# Designing a minibinder for Mycoplasmoides genitalium Prp

The target is the ribosomal processing cysteine protease Prp from Mycoplasmoides genitalium.

Target sequence: MIKINISQNFLVAKGHALFAEKGKDIVCAAISGIIFGGVAWFEPDKIEFTENKLVPSIALKLIDPTPNVAVAFSVITVQLKAIANSYPNHIVINEESYE

Starting binder: GEEERERALAEIAALPPDQRLPRGLADVISQAMDVLLAKGSERAQSLAIELLAPDGDEDAIVRKLEEVFDDPEVSDYLAGVRRFYERMRPIAAQ

Here is the predicted structure of the unmutated complex.
Amino acid sequence: MIKINISQNFLVAKGHALFAEKGKDIVCAAISGIIFGGVAWFEPDKIEFTENKLVPSIALKLIDPTPNVAVAFSVITVQLKAIANSYPNHIVINEESYE
Amino acid sequence: GEEERERALAEIAALPPDQRLPRGLADVISQAMDVLLAKGSERAQSLAIELLAPDGDEDAIVRKLEEVFDDPEVSDYLAGVRRFYERMRPIAAQ
Repeated sequence: MIKINISQNFLVAKGHALFAEKGKDIVCAAISGIIFGGVAWFEPDKIEFTENKLVPSIALKLIDPTPNVAVAFSVITVQLKAIANSYPNHIVINEESYE
Repeated sequence: GEEERERALAEIAALPPDQRLPRGLADVISQAMDVLLAKGSERAQSLAIELLAPDGDEDAIVRKLEEVFDDPEVSDYLAGVRRFYERMRPIAAQ
């Protein structure tokens, strides 16, 4: 089970499957691919991104996002929601608005 | 004993720096992430990122966790974790 919390400029994902080896679970591989692949698009000064395999968890926060950065973040979140809708027993997404 | 101490030193020395957290502390950090996400404030987001950063010292992590929970039972557990690291630090330095 992967738990994902999404707000306007912030994303946290928790679960052992975030760091699972290839071939174990295609849903977990898709979620990890969306997050880590999407994060690679941002320049380092546009985000705060950290990961901890022992917890296990990742966190992504946008720093004063421009419209283009906000769109890139929304592409990540739209894809995560699409996977979660198809596999509700593997993923729980909570979406909130923060300021 | 000496055999237990040598095994403990080998286990710590073999870990990458980002994996030297005791398993119990990692579980407490996971629980803290749940608490912080329920709050949703800017400070809670900052703490979540800081708690996941593996290169911080153990005292800094424990102080941040004490800020999250404000709970005597958690504080007692965290004091035990701090004591464990204090005992192991001299051994690792030898």

Every structure and outcome here is a computer prediction, not a laboratory measurement.

Candidate 1. R23K/P54E mutates the starting binder, our first parent. Its Arg23 has no steady contact, and its Pro54 grazes target Thr50 and Glu51. If the binder takes on these mutations, its predicted engagement is severely impaired. No reliable pose emerges. Losing proline may loosen the loop, and the new glutamate could repel target Glu51.

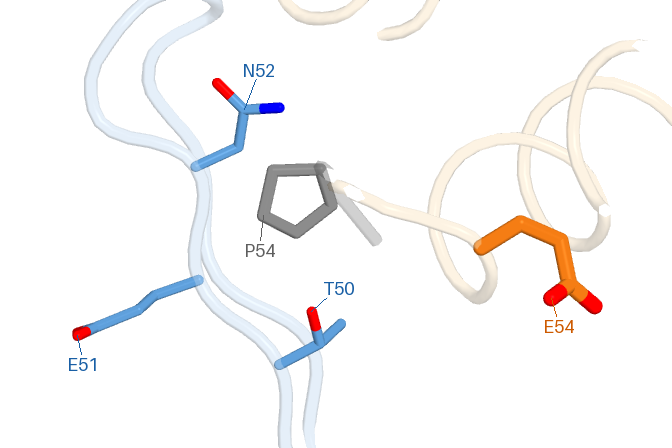
P54E laid onto the parent's pose near target Thr50, Glu51 and Asn52, with the old side chain gray, the new one orange and target residues blue. Each close-up shows one of several predicted models, with close polar atoms joined by dashes; a bond that most other predictions lack is treated as absent in the text.

Candidate 2. In L37Y/G40M/Q45F/L52Q, binder Leu37 starts against target Asn5 and Val12, Gly40 near target Tyr98, and Gln45 on target Phe10. Binder Leu52 nestles among target Thr50, Asn52, Val55, Ser57 and Ile58. Were the binder to adopt these changes, the expected result would be a large loss of binding. The complex cannot be placed confidently. Making a well-packed leucine polar is one plausible cause among several.

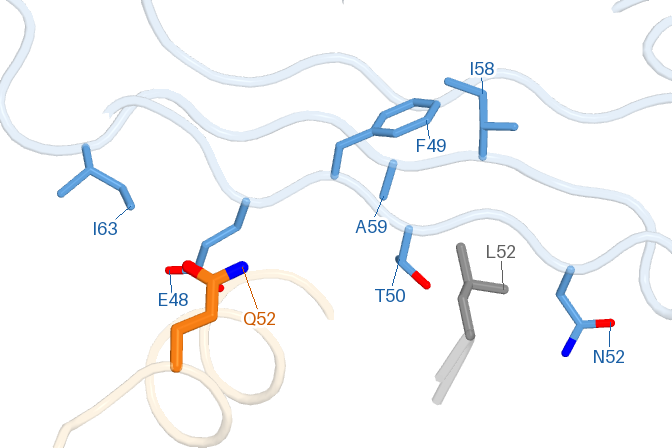
L52Q laid onto the parent's pose near target Thr50, Asn52 and Ile58.

Candidate 3. L37Q/K39M/G40V/L51H again replaces binder Leu37, along with Lys39 and Gly40, which brush target Tyr98, and Leu51, which brushes target Asn52. Following these mutations, the modelled complex is much less stable, with no dependable pose. Glutamine may suit target Val12 poorly, and valine may strain a loop built around glycine.

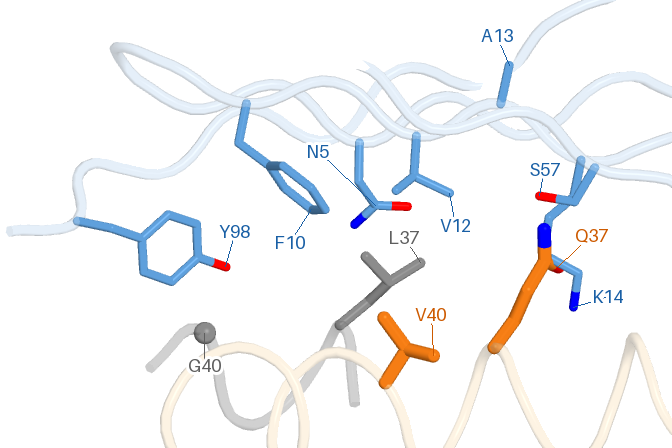
L37Q/G40V laid onto the parent's pose near target Asn5, Val12 and Tyr98.

Candidate 4. A26L/L37Y enlarges binder Ala26, which rests on target Leu54, and Leu37, on target Asn5 and Val12. The predicted outcome against the parent is a heavy loss. The binding arrangement becomes uncertain. Crowding or a poorly accommodated tyrosine hydroxyl could be responsible.

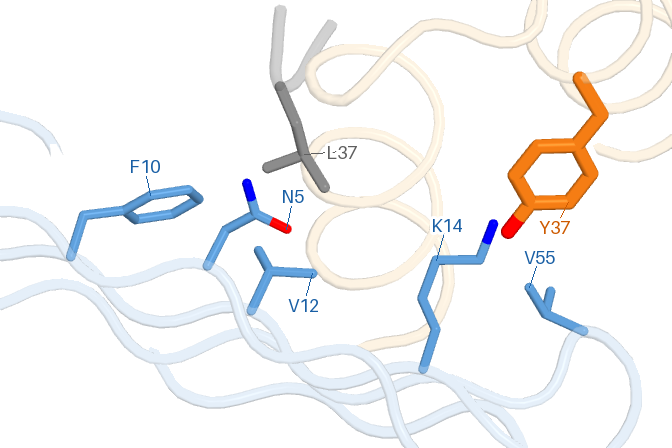
L37Y laid onto the parent's pose near target Asn5, Phe10 and Val12.

Candidate 5. L51R/A53N alters binder Leu51 and Ala53, which only skim target Asn52 and Thr50, respectively. With this pair, engagement will likely be greatly impaired. No trustworthy pose appears, and such light contacts do not explain why. The mutations may disturb the binder's own helix.

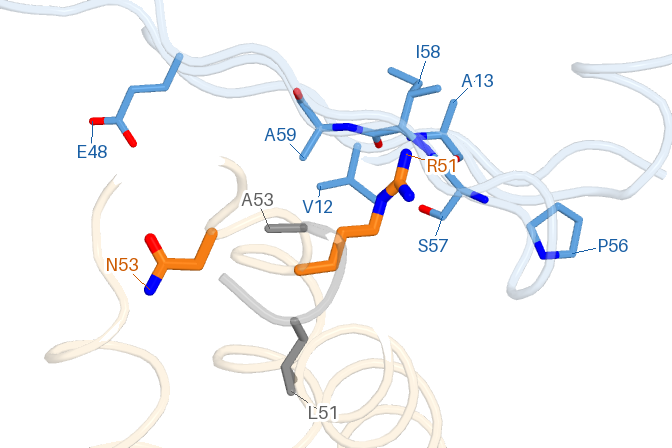
L51R/A53N laid onto the parent's pose near target Glu48, Ser57 and Ala59.

Candidate 6. E42S/S46D/D55E/Y77D changes binder Glu42 and Ser46, both just reaching target Lys61, and Asp55 and Tyr77, which lack steady contacts. Were the binder to take these on, the predicted result would be improved binding. Binder Ser42 and Gln45 now hydrogen-bond to target Lys61, and Asp46 forms a salt bridge with it. Binder Glu55 reaches target Asn52, while Asp77 stays off the interface. The polar network around the lysine probably helps, although no mutation is isolated. This becomes the parent.

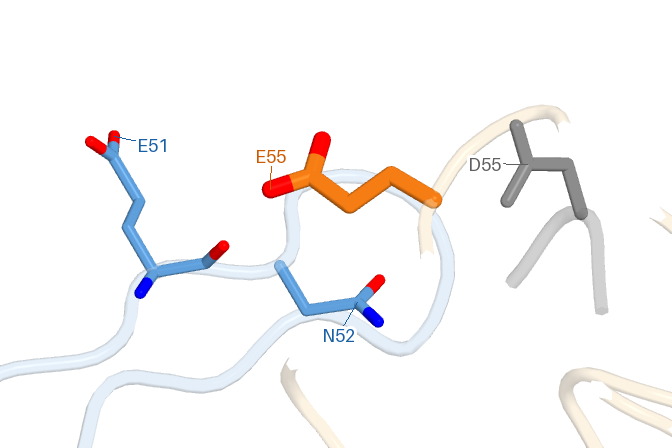
D55E near target Glu51 and Asn52, with the old binder laid onto the new pose.

Candidate 7. L52F/P54G replaces binder Pro54, now without steady contact, and Leu52, which lies against target Asn52, Val55 and Ser57 and makes a backbone hydrogen bond to that asparagine. Following these mutations, the computed complex is far less stable. No convincing pose remains. The ring may fit badly, or glycine may make the loop too flexible.

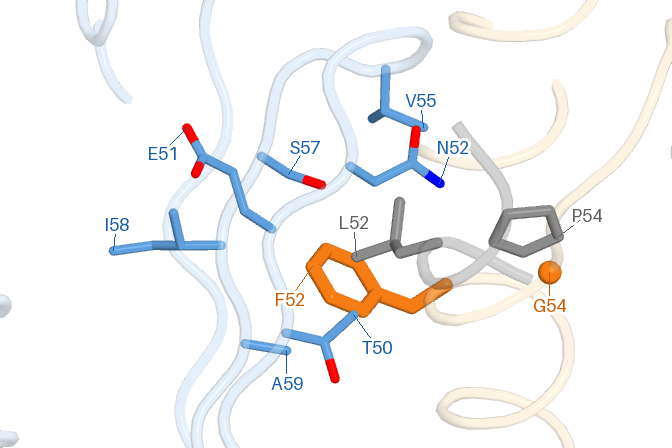
L52F/P54G near target Thr50, Asn52, Val55 and Ser57.

Candidate 8. In A26K/Q45V/P54K/E55P, binder Gln45 starts on target Phe10, hydrogen-bonded to target Ser7 and Lys61. Binder Ala26 skims target Leu54 and Val55, Glu55 meets target Asn52, and Pro54 is free. The predicted outcome relative to the parent is a loss. Binder Lys26 reaches target Leu54, but Val45 keeps only target Phe10, and neither Lys54 nor Pro55 holds a contact. Binder Ser42 also loses a hydrogen bond to target Lys61, suggesting that the polar network has frayed.

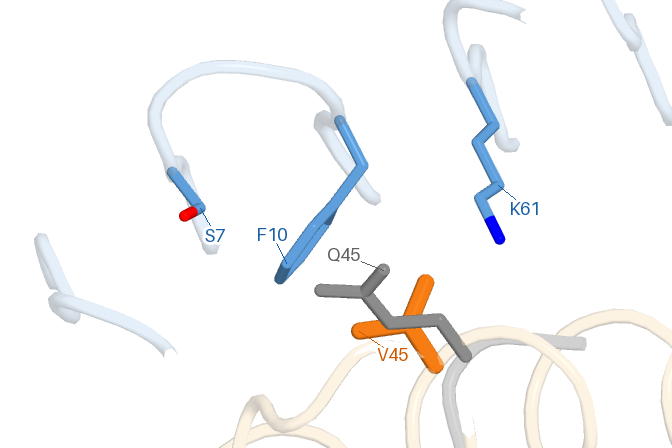
Q45V near target Ser7, Phe10 and Lys61.

Candidate 9. A48L/A93R replaces two binder alanines with no steady target contact. If the binder takes on both, its engagement is expected to be greatly enhanced. Binder Leu48 now lies against target Phe10 and Val12, while Arg93 makes no lasting contact. Filling space beside those hydrophobic residues is the likelier explanation, and the gain comes despite binder Gln45 losing its hydrogen bonds. This is the new parent.

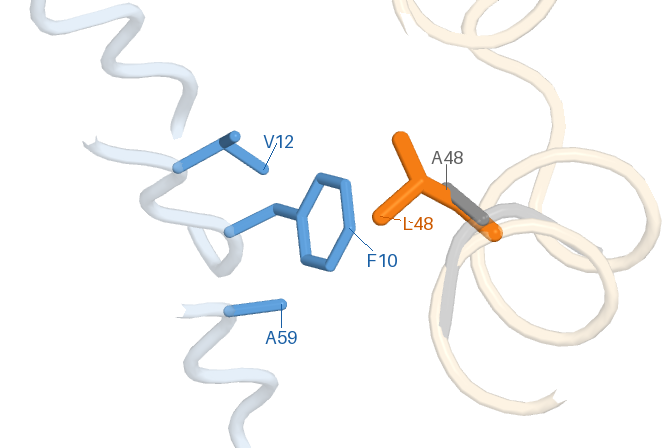
A48L near target Phe10, Val12 and Ala59.

Candidate 10. M33Y/L37M changes binder Met33, against target Lys14 and Ser57, and Leu37, against target Asn5, Phe10 and Val12. Were the binder to carry both, the predicted result would be a steep loss of binding. The pose becomes unreliable. A rigid tyrosine may not fit where methionine bends, though Met37 could also contribute.

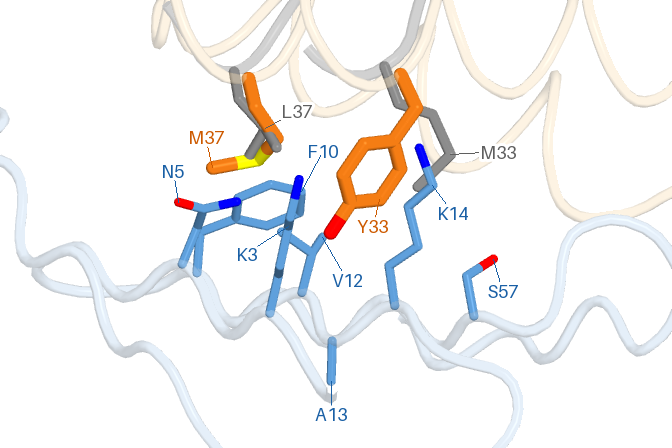
M33Y/L37M near target Asn5, Val12, Lys14 and Ser57.

Candidate 11. D46N/L52F replaces binder Asp46, salt-bridged to target Lys61, and Leu52, against target Thr50 and Asn52. Following these mutations, the modelled complex is much less stable. Binder Asn46 offers the lysine only a neutral hydrogen bond. Binder Phe52 spreads onto target Glu51, Ser57, Ile58 and Ala59, but Glu55 leaves target Asn52. Lost charge pairing or an ill-fitting ring may be responsible: wider contact need not mean better fit.

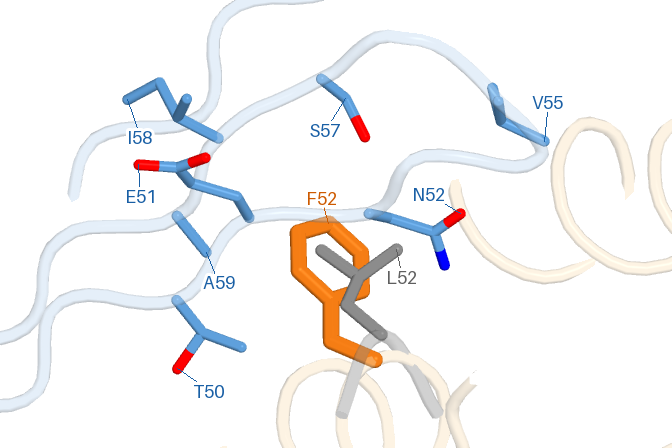
L52F near target Thr50, Asn52, Ile58 and Ala59.

Candidate 12. D18E/A53Q lengthens binder Asp18, which is off the interface, and Ala53, which grazes target Thr50. The predicted outcome against the parent is a wash. Both new side chains keep much the same roles, so these positions probably have room for them. The parent is retained.

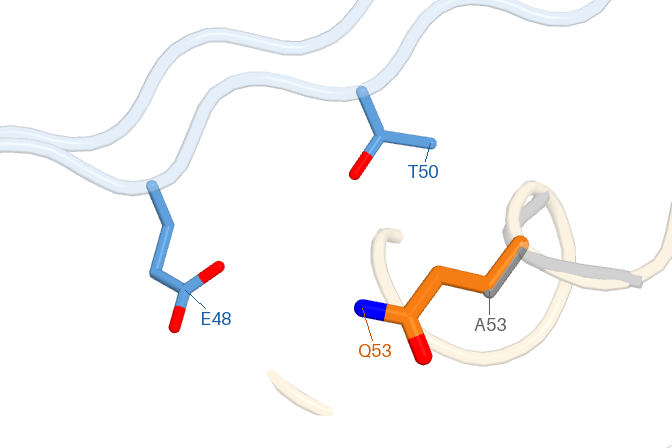
A53Q near target Glu48 and Thr50.

Candidate 13. Q45I/E55G replaces binder Gln45, against target Phe10 and Lys61, and Glu55, against target Asn52. With these mutations, predicted engagement is impaired. Binder Ile45 keeps only target Phe10, from which Leu48 and Ile49 withdraw, and Gly55 hardly reaches the target. As with valine, branching near the backbone at position 45 may disturb neighboring packing, but both candidates also remove binder Glu55.

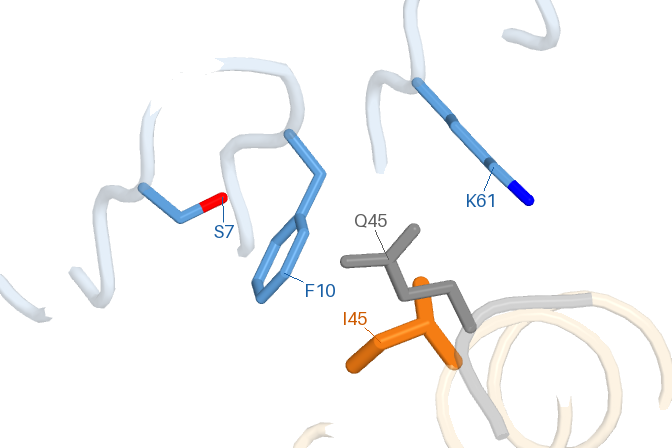
Q45I near target Ser7, Phe10 and Lys61.

Candidate 14. In S42W/Q45L/I49D/G56Q, binder Ser42 starts hydrogen-bonded to target Lys61, Gln45 and Ile49 against target Phe10 and Lys61, and Gly56 near target Leu54. Were the binder to adopt these, the expected result would be a major loss of binding. Binder Trp42 turns to target Tyr98 and Glu99, Leu45 meets target Phe10 and Tyr98, and Gln56 is free. Binder Asp49 pairs with target Lys61 but sits near the negative target Glu48. Repulsion and lost hydrophobic packing probably outweigh the new contacts.

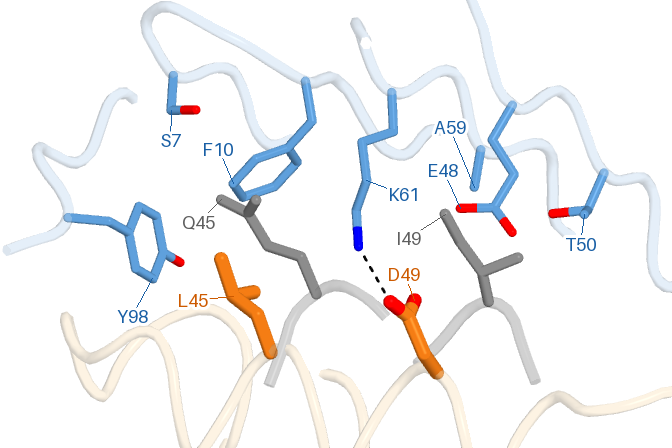
Q45L/I49D near target Phe10, Glu48, Lys61 and Tyr98.

Candidate 15. L37F/D59A changes binder Leu37, on target Asn5, Phe10 and Val12, and Asp59, which has no steady contact. Following these mutations, the computed complex is more stable. Binder Phe37 keeps those partners, adds target Ile6 and Glu96, and makes a backbone hydrogen bond to target Tyr98. Binder Ala59 stays clear, so the broad nonpolar ring is the likelier contributor. Tyrosine's earlier showing could reflect its hydroxyl, its companion mutations or the different parent. This candidate becomes the parent.

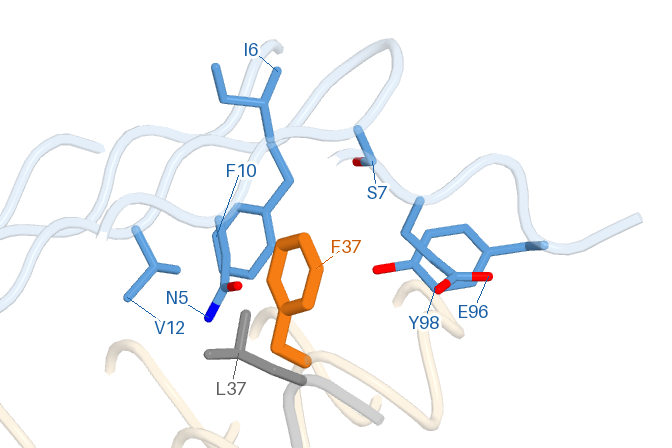
L37F near target Asn5, Ile6, Phe10, Val12, Glu96 and Tyr98.

Candidate 16. S30D/L48F replaces binder Ser30, hydrogen-bonded to target Lys14, and Leu48, on target Phe10 and Val12. The predicted outcome relative to the parent is a large loss. Binder Asp30 forms a salt bridge with the lysine, and Phe48 additionally reaches target Ala59. However, binder Phe37 loses target Val12, and Glu55 loses target Asn52 and Lys53. A second ring may crowd the patch and shift the binder.

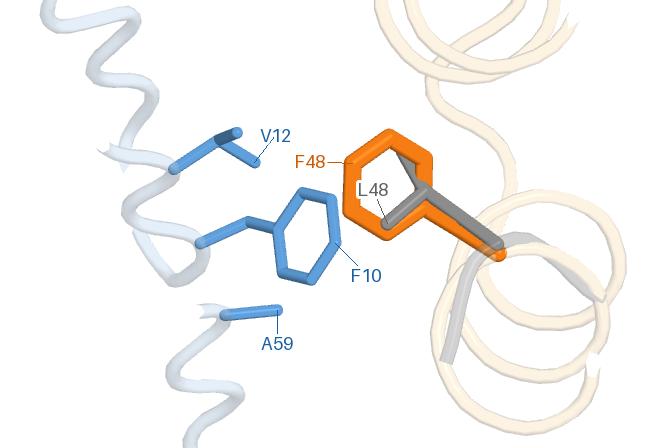
L48F near target Phe10, Val12 and Ala59.

Candidate 17. L48G/E55K replaces that same binder leucine and Glu55, which touches target Asn52 and Leu54 and hydrogen-bonds to the target Lys53 backbone. If the binder takes on both, its engagement will likely be severely impaired. Binder Lys55 keeps target Asn52 and bonds to the target Glu51 backbone. Binder Gly48 makes no steady contact, and Phe37 loses target Asn5, Ile6 and Glu96. Glycine probably leaves a cavity and weakens the helix.

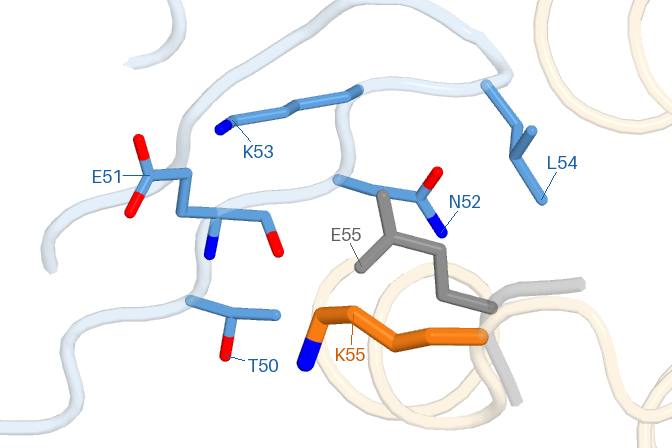
E55K near target Glu51, Asn52, Lys53 and Leu54.

Candidate 18. I29M/D34W changes binder Ile29, on target Val55, and Asp34, salt-bridged to target Lys14. Were the binder to carry these, the predicted result would be much weaker binding. Binder Met29 keeps its partner, and Trp34 covers target Asn5, Val12 and Lys14. The salt bridge disappears, as do backbone hydrogen bonds from binder Ser30, Phe37 and Ser42. The added bulk apparently cannot replace these polar anchors.

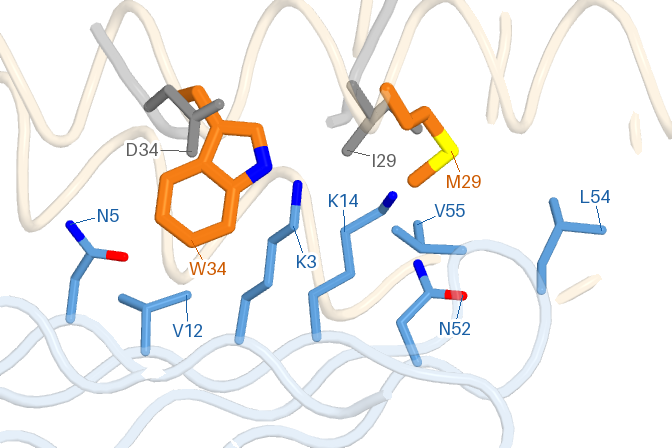
I29M/D34W near target Asn5, Val12, Lys14 and Val55.

Candidate 15 is the best design overall, predicted to bind far better than the start through a confidently modelled interface. It carries L37F/E42S/S46D/A48L/D55E/D59A/Y77D/A93R.

Final binder: GEEERERALAEIAALPPDQRLPRGLADVISQAMDVLFAKGSSRAQDLLIELLAPEGDEAAIVRKLEEVFDDPEVSDDLAGVRRFYERMRPIARQ

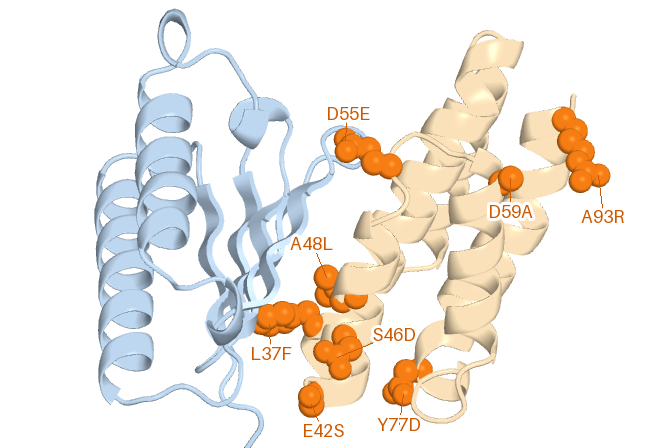
The whole final complex, with the target pale blue, the binder pale orange and side chains that differ from the start as orange spheres.

The predictions favor a hydrophobic center flanked by polar anchors, although every candidate combines mutations, so individual preferences remain inferences. Target Phe10 and Val12 are best covered by binder Phe37 and Leu48, with Ile49 alongside. Target Lys61 favors a small hydrogen-bonding residue at binder position 42, glutamine at 45 and aspartate at 46. Target Lys14 is held by binder Ser30, Met33 and Asp34. The target stretch from Asn52 to Val55 suits binder Ile29, Leu52 and Glu55.

The predictions disfavor aromatic rings at binder positions 33, 34, 42, 48 and 52, glycine at 48, valine or isoleucine at 45, and a negative charge at 49 beside target Glu48. They also favor keeping binder Pro54 and both salt bridges, even when a larger side chain would touch more of the target.